Engineer: The target is the telomere length regulation protein conserved domain-containing protein from Mesangiospermae, possibly one domain of it.
Target sequence: MKCIAMHPEASAVAPALLDMIRSRAVSHHPEAYVRRSVLFAASCILIALHPSYVASSLIEGNQDVSTGLEWIRTWALHVAETDPDTECTSMAMTCLRLHSEMALQTSRALESADHSKA
The binder is an antibody Fv, a VH and a VL, each numbered sequentially along its chain.
Starting design: VH: QVQLVESGGGVVQPGRSLRLSCASSGFTFSKYGMHWVRQPPGKGLEWVAFISHDGSEKYYSDSVKGRFTISRDNSKNTVYLQMNSLRAEDTALYYCARNSEGGTPRNRIKYWGQGTLVTVSS VL: EIVLTQSPSSLSASVQDRVTITCRASQVVQIFLAWFQQKPGKAPKLLIYAADILQSGVPSRFRGSGSGTDFTLTISSLQPEDFATYYCQQRYSSVWTFGGGTKVDIK

This is the structural model for those sequences.
Amino acid sequence: MKCIAMHPEASAVAPALLDMIRSRAVSHHPEAYVRRSVLFAASCILIALHPSYVASSLIEGNQDVSTGLEWIRTWALHVAETDPDTECTSMAMTCLRLHSEMALQTSRALESADHSKA
Amino acid sequence: QVQLVESGGGVVQPGRSLRLSCASSGFTFSKYGMHWVRQPPGKGLEWVAFISHDGSEKYYSDSVKGRFTISRDNSKNTVYLQMNSLRAEDTALYYCARNSEGGTPRNRIKYWGQGTLVTVSS
Amino acid sequence: EIVLTQSPSSLSASVQDRVTITCRASQVVQIFLAWFQQKPGKAPKLLIYAADILQSGVPSRFRGSGSGTDFTLTISSLQPEDFATYYCQQRYSSVWTFGGGTKVDIK
Repeated sequence: MKCIAMHPEASAVAPALLDMIRSRAVSHHPEAYVRRSVLFAASCILIALHPSYVASSLIEGNQDVSTGLEWIRTWALHVAETDPDTECTSMAMTCLRLHSEMALQTSRALESADHSKA
Repeated sequence: QVQLVESGGGVVQPGRSLRLSCASSGFTFSKYGMHWVRQPPGKGLEWVAFISHDGSEKYYSDSVKGRFTISRDNSKNTVYLQMNSLRAEDTALYYCARNSEGGTPRNRIKYWGQGTLVTVSS
Repeated sequence: EIVLTQSPSSLSASVQDRVTITCRASQVVQIFLAWFQQKPGKAPKLLIYAADILQSGVPSRFRGSGSGTDFTLTISSLQPEDFATYYCQQRYSSVWTFGGGTKVDIK
């Protein structure tokens, strides 16, 4: 299944999507296939969000998207470390890789906007 | 307070067997995965084995696979390492270690015992 | 098994120095890289996990960075209690491995 990259102007809906994922993840659903679907959705958001929009939100002082992304990182790490289902842990590791790529690209976008971001 | 106390070390001849024990207290033992990690005198750390909280998963380093067996008795709060066909290179201080917050192998090690020394020499 | 190569194997430094230790993995381990500190006669102590997360109770002068195969532990201002041996350790695979260690001594 392919995740469609979001256009930069679509980032305004990202806080609501991140909140929905957080709500589903917190339930710690007993069925592994449900937990896997939440992990897939999280990965899709990490693919679809444009790093320039995350950077722009931070520059404007809006932390909603970055807070949601950090929550996903923390949650995916917990899943990778503790979930008994091996596909859940594999998908969590993919989610963490995608988060790391987003963070790197966001940092580069912040650096381009302000020339000394490290 | 988490406590891990290793015992059963000693001096043995090559080819012999030893069984190490690690008695634990201060936590709900059956919730956590357990590790053995060894350190030859004056050398670095080497991970040896892992056992999941319920004993359903066991993993070993290549250097000990087939010779060592990790096990646990959750009613006695104890993890064991059965070491067969001992070699000189198995000489080391053997640490028992506990995962930080779970019973699975990717969970990080946080708590360590003080170790029990195993010397394999003729 | 995944081999972790630390460099340098030893270094000498003075109090207040900035110290950098590297760890290179033979295969990609993503962020599943930890750093341990060990003083003579003591069990190892976890400093950093998931490449850059500081374990509770560890001073903020310790910093981890990196992902994939190349990782760094930095001590921003070395203190007398930091003279020890440091090990990296991967938990990406179910067969864990440690680096060879880096001994940090007084200059």
Every structure and outcome discussed here is computed; the binding effects are plausible, but they remain predictions, not measurements.
The first mutant combines VH Thr104→Lys + VH Arg108→Ser + VL Ala50→Leu. What do the old residues touch, and what happens?

Analyst: In CDR-H3, the Thr104 side chain hydrogen-bonds to the backbone of the target's Glu81, and Arg108 forms a salt bridge with Glu81. Ala50, in CDR-L2, packs against the target's Leu77. With all three replaced, the modelled interface deteriorates sharply, so the starting design stays the reference. No dependable pose emerges, so there are no new contacts to read. Ser108 has no charge to offer Glu81, which may contribute, but the three mutations can't be separated here.

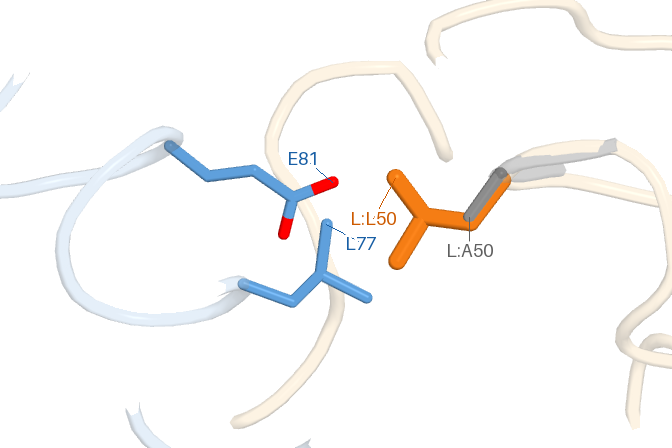
VL Ala50→Leu laid onto the earlier design's pose, with the old side chain in gray, the new one in orange and the target's Leu77 and Glu81 in blue. These views use one predicted model apiece and draw its polar contacts as dashes; the description keeps to bonds found in a majority of the models.

Engineer: Next is a single mutation in CDR-L1, VL Phe32→Leu. What is Phe32 doing?

Analyst: Its ring packs against three target residues, Ala80, Met93 and Leu96. Once it becomes Leu, the modelled interface deteriorates sharply and the reference is kept. The prediction no longer places the binder with any confidence. Leu is greasy too, but smaller and not aromatic, so in this setting it probably fills the space less well.

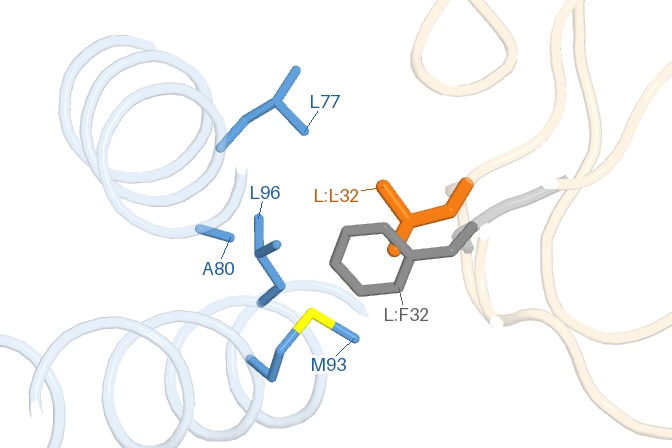
VL Phe32→Leu, shown with the target's Leu77, Ala80, Met93 and Leu96.

Engineer: VH Arg108→Asn, alone this time. Does a polar but neutral side chain serve in that place?

Analyst: Arg108 is the CDR-H3 residue in the salt bridge with the target's Glu81. The modelled interface again deteriorates by a wide margin, and the reference is unchanged. The mutant has no trustworthy pose. Because this mutation stands alone, the loss belongs to it: Asn is uncharged and can't replace the salt bridge, which is the likely reason.

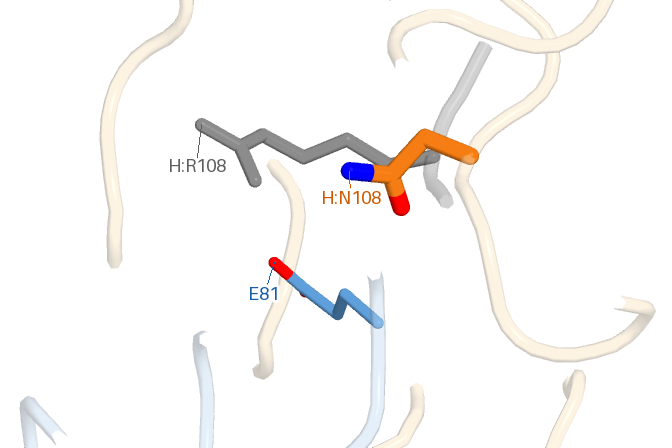
VH Arg108→Asn, shown with the target's Glu81.

Engineer: Now three together: VH Thr104→Asn + VL Phe32→Met + VL Ile53→Trp.

Analyst: Thr104 holds its hydrogen bond to the Glu81 backbone, and Phe32 packs on the target's Ala80, Met93 and Leu96. Ile53, in CDR-L2, only grazes the target's Arg73 and Leu77. For this mutant the modelled interface deteriorates sharply, and the reference stands. The binder can't be placed reliably. Trp53 is much bulkier than Ile and may crowd the site, though nothing here isolates it from the other two.

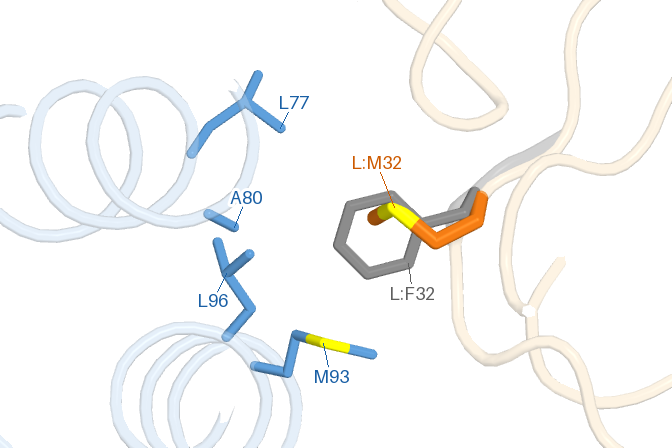
VL Phe32→Met laid onto the earlier design's pose, with the target's Leu77, Ala80, Met93 and Leu96.

Engineer: What about VH Thr104→Trp by itself?

Analyst: That replaces the small side chain that hydrogen-bonds to the Glu81 backbone with the largest one available. A sharp deterioration of the modelled interface follows, and the reference remains. No convincing pose is found. The probable reason is size: Trp seems too large for a spot that Thr occupies comfortably.

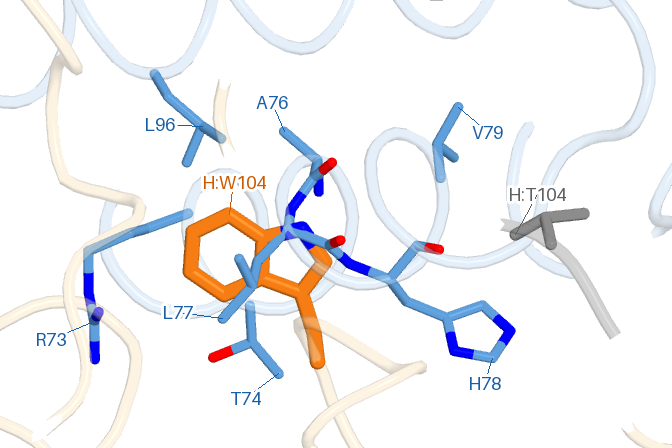
VH Thr104→Trp laid onto the earlier design's pose, with the target's Arg73, Thr74, Ala76, Leu77, His78, Val79 and Leu96.

Engineer: VL Tyr49→Asp moves to a framework residue. Does it matter at the interface?

Analyst: Tyr49 makes only slight contact with the target's Leu77 and Glu81. Even so, the modelled interface deteriorates sharply and the reference holds. The predicted binding arrangement is lost. Asp gives up the aromatic ring and brings a negative charge near Glu81, itself negative, so repulsion is a reasonable guess.

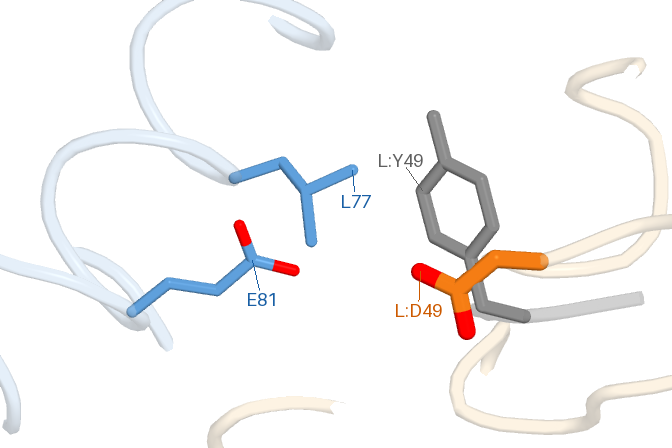
VL Tyr49→Asp, shown with the target's Leu77 and Glu81.

Engineer: Another triple: VH Thr104→Asn + VL Phe32→Leu + VL Ala50→Gly. What is at stake?

Analyst: Thr104's hydrogen bond to the Glu81 backbone, Phe32's packing on Ala80, Met93 and Leu96, and Ala50's packing on Leu77. Here the modelled interface improves, and this mutant becomes the reference. The Asn104 side chain now hydrogen-bonds to the backbones of the target's Ala80 and Asp83 and packs on Glu81 and Thr82. Leu32 packs on Leu77 and Met93, while Gly50 merely brushes Arg73 and Leu77. Nearby, VH Glu101 gains packing on Thr82, VL Gln30 on Leu96 and VL Ile31 on Arg73; VL Arg91 loses its packing on Glu81. Asn's polar amide suits exposed backbone, which may help, but the credit is shared among three mutations.

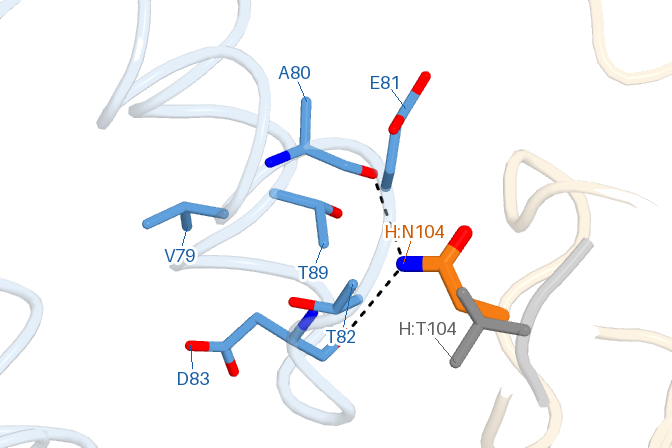
VH Thr104→Asn, shown with the target's Val79, Ala80, Glu81, Thr82, Asp83 and Thr89.

Engineer: Against that new reference, VH Pro105→Phe + VH Asn107→Gly + VL Trp96→His.

Analyst: Asn107, in CDR-H3, has a side-chain hydrogen bond to the Glu81 backbone. Pro105, also in CDR-H3, and Trp96, in CDR-L3, have no steady target contact. The modelled interface improves, and the triple is carried forward. Gly107 only skims Glu81, and Phe105 and His96 still touch nothing steadily. VL Tyr49 gains packing on Leu77, while Glu101 loses Thr82 and Gln30 loses Leu96. These contacts don't explain the gain, and no single mutation can claim it.

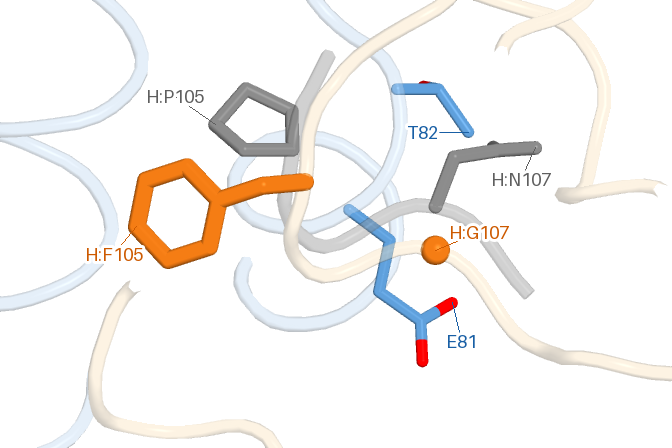
VH Asn107→Gly and VH Pro105→Phe, shown with the target's Glu81 and Thr82.

Engineer: Position 50 in CDR-L2 is now Gly. What does VL Gly50→Trp do?

Analyst: Gly50 has only light contact with the target's Arg73 and Leu77. With Trp there, the modelled interface deteriorates sharply, and the reference doesn't change. The model finds no pose worth trusting. The likely problem is bulk in a place where the reference has no side chain at all.

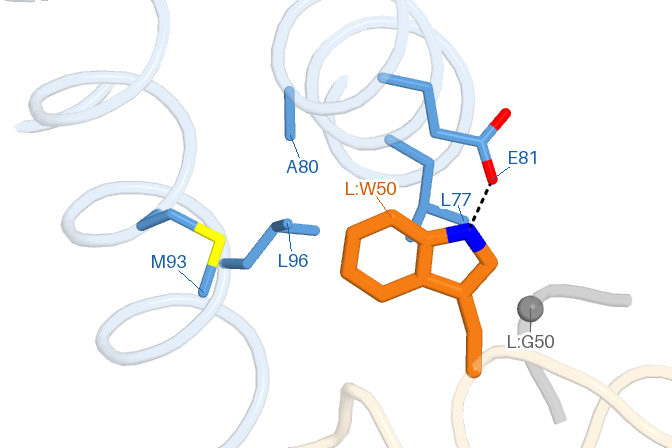
VL Gly50→Trp, shown with the target's Leu77, Ala80, Glu81, Met93 and Leu96.

Engineer: And a smaller greasy residue at the same place, VL Gly50→Leu?

Analyst: The starting point is the same light touch on Arg73 and Leu77. This mutant's modelled interface also deteriorates sharply, so Gly50 stays. Again no reliable pose results. Leu is smaller than Trp but still much larger than Gly, which suggests that room is tight here.

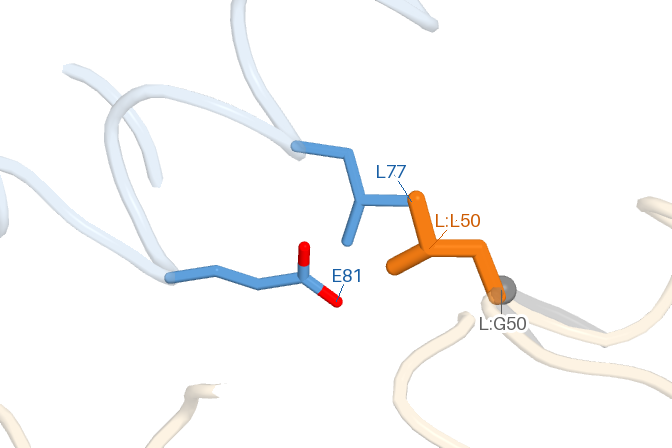
VL Gly50→Leu laid onto the earlier design's pose, with the target's Leu77 and Glu81.

Engineer: Next, VH Gly102→Ala + VL Leu32→Phe + VL Asp52→Tyr.

Analyst: Gly102, in CDR-H3, lightly touches the target's Thr82. Leu32 packs on Leu77 and Met93, and Asp52, in CDR-L2, forms a salt bridge with the target's Arg73. The modelled interface deteriorates sharply; the reference is retained. This time a pose survives. Ala102 keeps the light touch, Phe32 packs on Leu77, Ala80, Met93 and Leu96, and Tyr52 packs on Arg73. Tyr can't supply Asp's negative charge, so the lost salt bridge is a plausible cause, though not an isolated one.

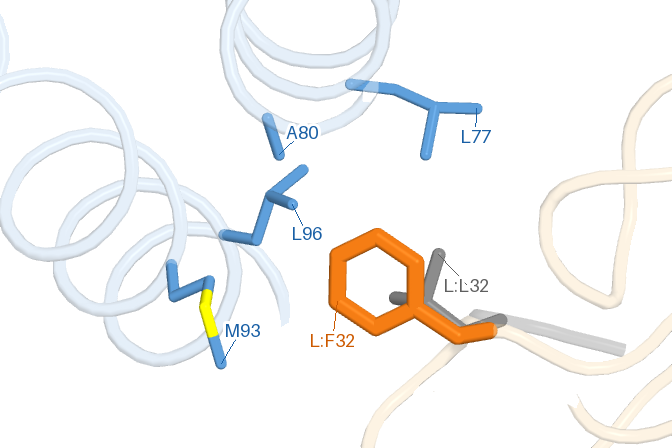
VL Leu32→Phe, shown with the target's Leu77, Ala80, Met93 and Leu96.

Engineer: VH Tyr32→Val is a single mutation in CDR-H1. Does Tyr32 reach the target?

Analyst: Not steadily, and neither does Val32. Yet the modelled interface improves, and the mutant becomes the reference. Elsewhere, Glu101 packs on Thr82 again, and Asn104 gains a side-chain hydrogen bond to the Glu81 backbone while losing its packing on Glu81. The effect must be indirect if the model is right, and the contacts don't show how it arises.

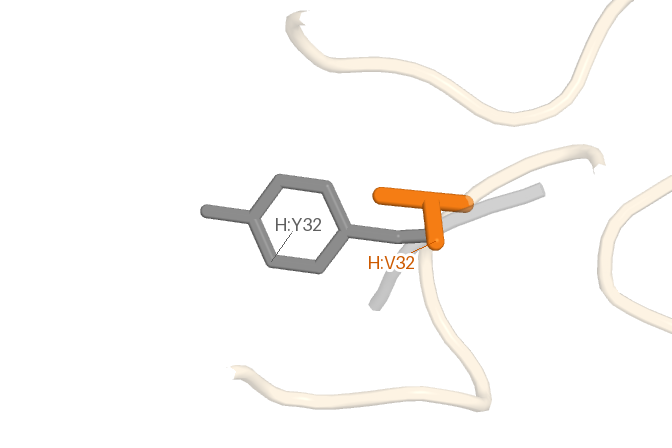
VH Tyr32→Val, with no target residue close enough to be drawn.

Engineer: Now VH Gly107→Asn + VL Leu32→Phe + VL His96→Trp, which puts back three starting residues.

Analyst: In the reference, Gly107 just skims Glu81, Leu32 packs on Met93, and His96 has no steady contact. Restoring the three makes the modelled interface deteriorate sharply, so the reference is kept. Asn107 now packs on Glu81, and Phe32 reaches Leu77, Ala80, Met93 and Leu96; Trp96 still contacts nothing steadily, and Gln30 loses its packing on the target's Arg97. Most of the listed contacts grow, so they don't account for the decline.

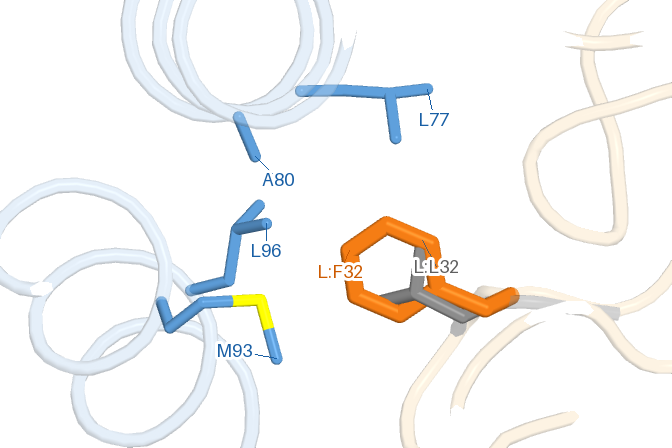
VL Leu32→Phe, shown with the target's Leu77, Ala80, Met93 and Leu96.

Engineer: VL Arg91→His, in CDR-L3. Arg91 has a charge partner, doesn't it?

Analyst: Yes, it forms a salt bridge with the target's Glu81. On replacement, the modelled interface improves, and His91 enters the reference. His91 packs on Glu81 instead. VH Arg108 also gains packing on Glu81 and Leu32 regains Leu77, while Asn104 loses its hydrogen bond to the Glu81 backbone. Arg108 still offers Glu81 a positive charge, so a second Arg may be dispensable.

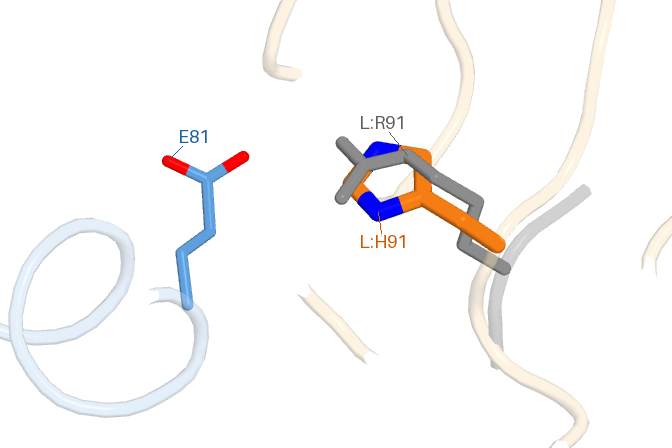
VL Arg91→His, shown with the target's Glu81.

Engineer: VH Gly102→His + VH Asn104→Val + VL Ile31→Met?

Analyst: Gly102 lightly touches Glu81 and Thr82, the Asn104 side chain hydrogen-bonds to the backbones of Ala80 and Asp83, and Ile31, in CDR-L1, packs on Arg73, Leu77 and Leu96. Together the changes make the modelled interface deteriorate sharply, and the reference survives. No credible pose remains. Val's side chain can't hydrogen-bond, which may matter, but the other two mutations could share the blame.

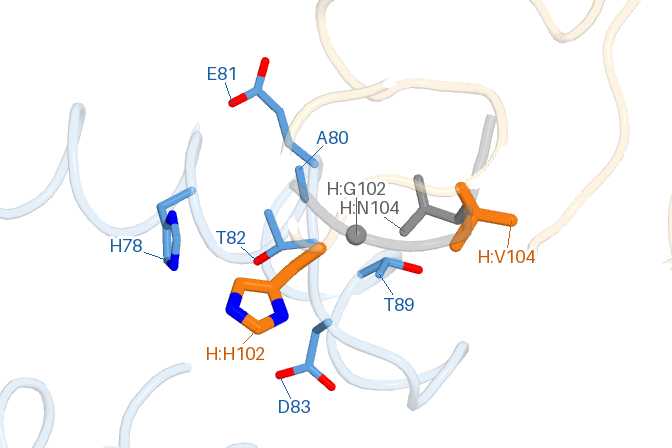
VH Asn104→Val and VH Gly102→His laid onto the earlier design's pose, with the target's His78, Ala80, Glu81, Thr82, Asp83 and Thr89.

Engineer: That was the last mutant. Which design stands at the end?

Analyst: The one that took in VL Arg91→His. Its modelled interface is far better than the starting design's, and its pose is predicted with confidence.
Final design: VH: QVQLVESGGGVVQPGRSLRLSCASSGFTFSKVGMHWVRQPPGKGLEWVAFISHDGSEKYYSDSVKGRFTISRDNSKNTVYLQMNSLRAEDTALYYCARNSEGGNFRGRIKYWGQGTLVTVSS VL: EIVLTQSPSSLSASVQDRVTITCRASQVVQILLAWFQQKPGKAPKLLIYGADILQSGVPSRFRGSGSGTDFTLTISSLQPEDFATYYCQQHYSSVHTFGGGTKVDIK

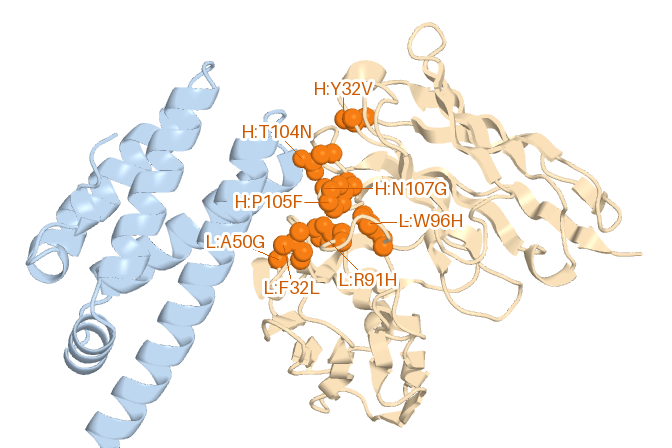
The whole final complex, with the target in pale blue, the binder in pale orange and the side chains that differ from the start as orange spheres.

Engineer: So what does this target want from a binder?

Analyst: The predictions favor a positive charge facing Glu81, supplied by VH Arg108: neutral Asn fails there alone, and Ser fails in company. VL 91 needn't be charged, since His is preferred to Arg. A negative charge at VL 49 should be avoided; Tyr suits it, packing on Leu77.

At VH 104, they favor a modest polar side chain that can hydrogen-bond to the backbones of Ala80 and Asp83. Asn does this in the final design, although it also appears in one failed combination. Trp fails alone, Lys and Val only in mixtures.

VL 50 should stay small: Gly, whose backbone hydrogen-bonds to Arg73 in the final model, can't be swapped for Leu or Trp. Beside it, VL Asp52 offers Arg73 a negative charge worth keeping, though its loss was tested only alongside other changes.

The greasy patch of Leu77, Met93 and Leu96 calls for hydrophobic side chains, here VL Ile31 and Leu32, with VH Arg106 and VL Tyr92 also packing on Met93. VL 32 depends on its surroundings: Leu fails alone in the starting design but belongs to a successful combination, and both mutants that restore Phe do worse. More contact there is no guarantee of a better prediction. Nor is direct contact required, as VH Tyr32→Val shows.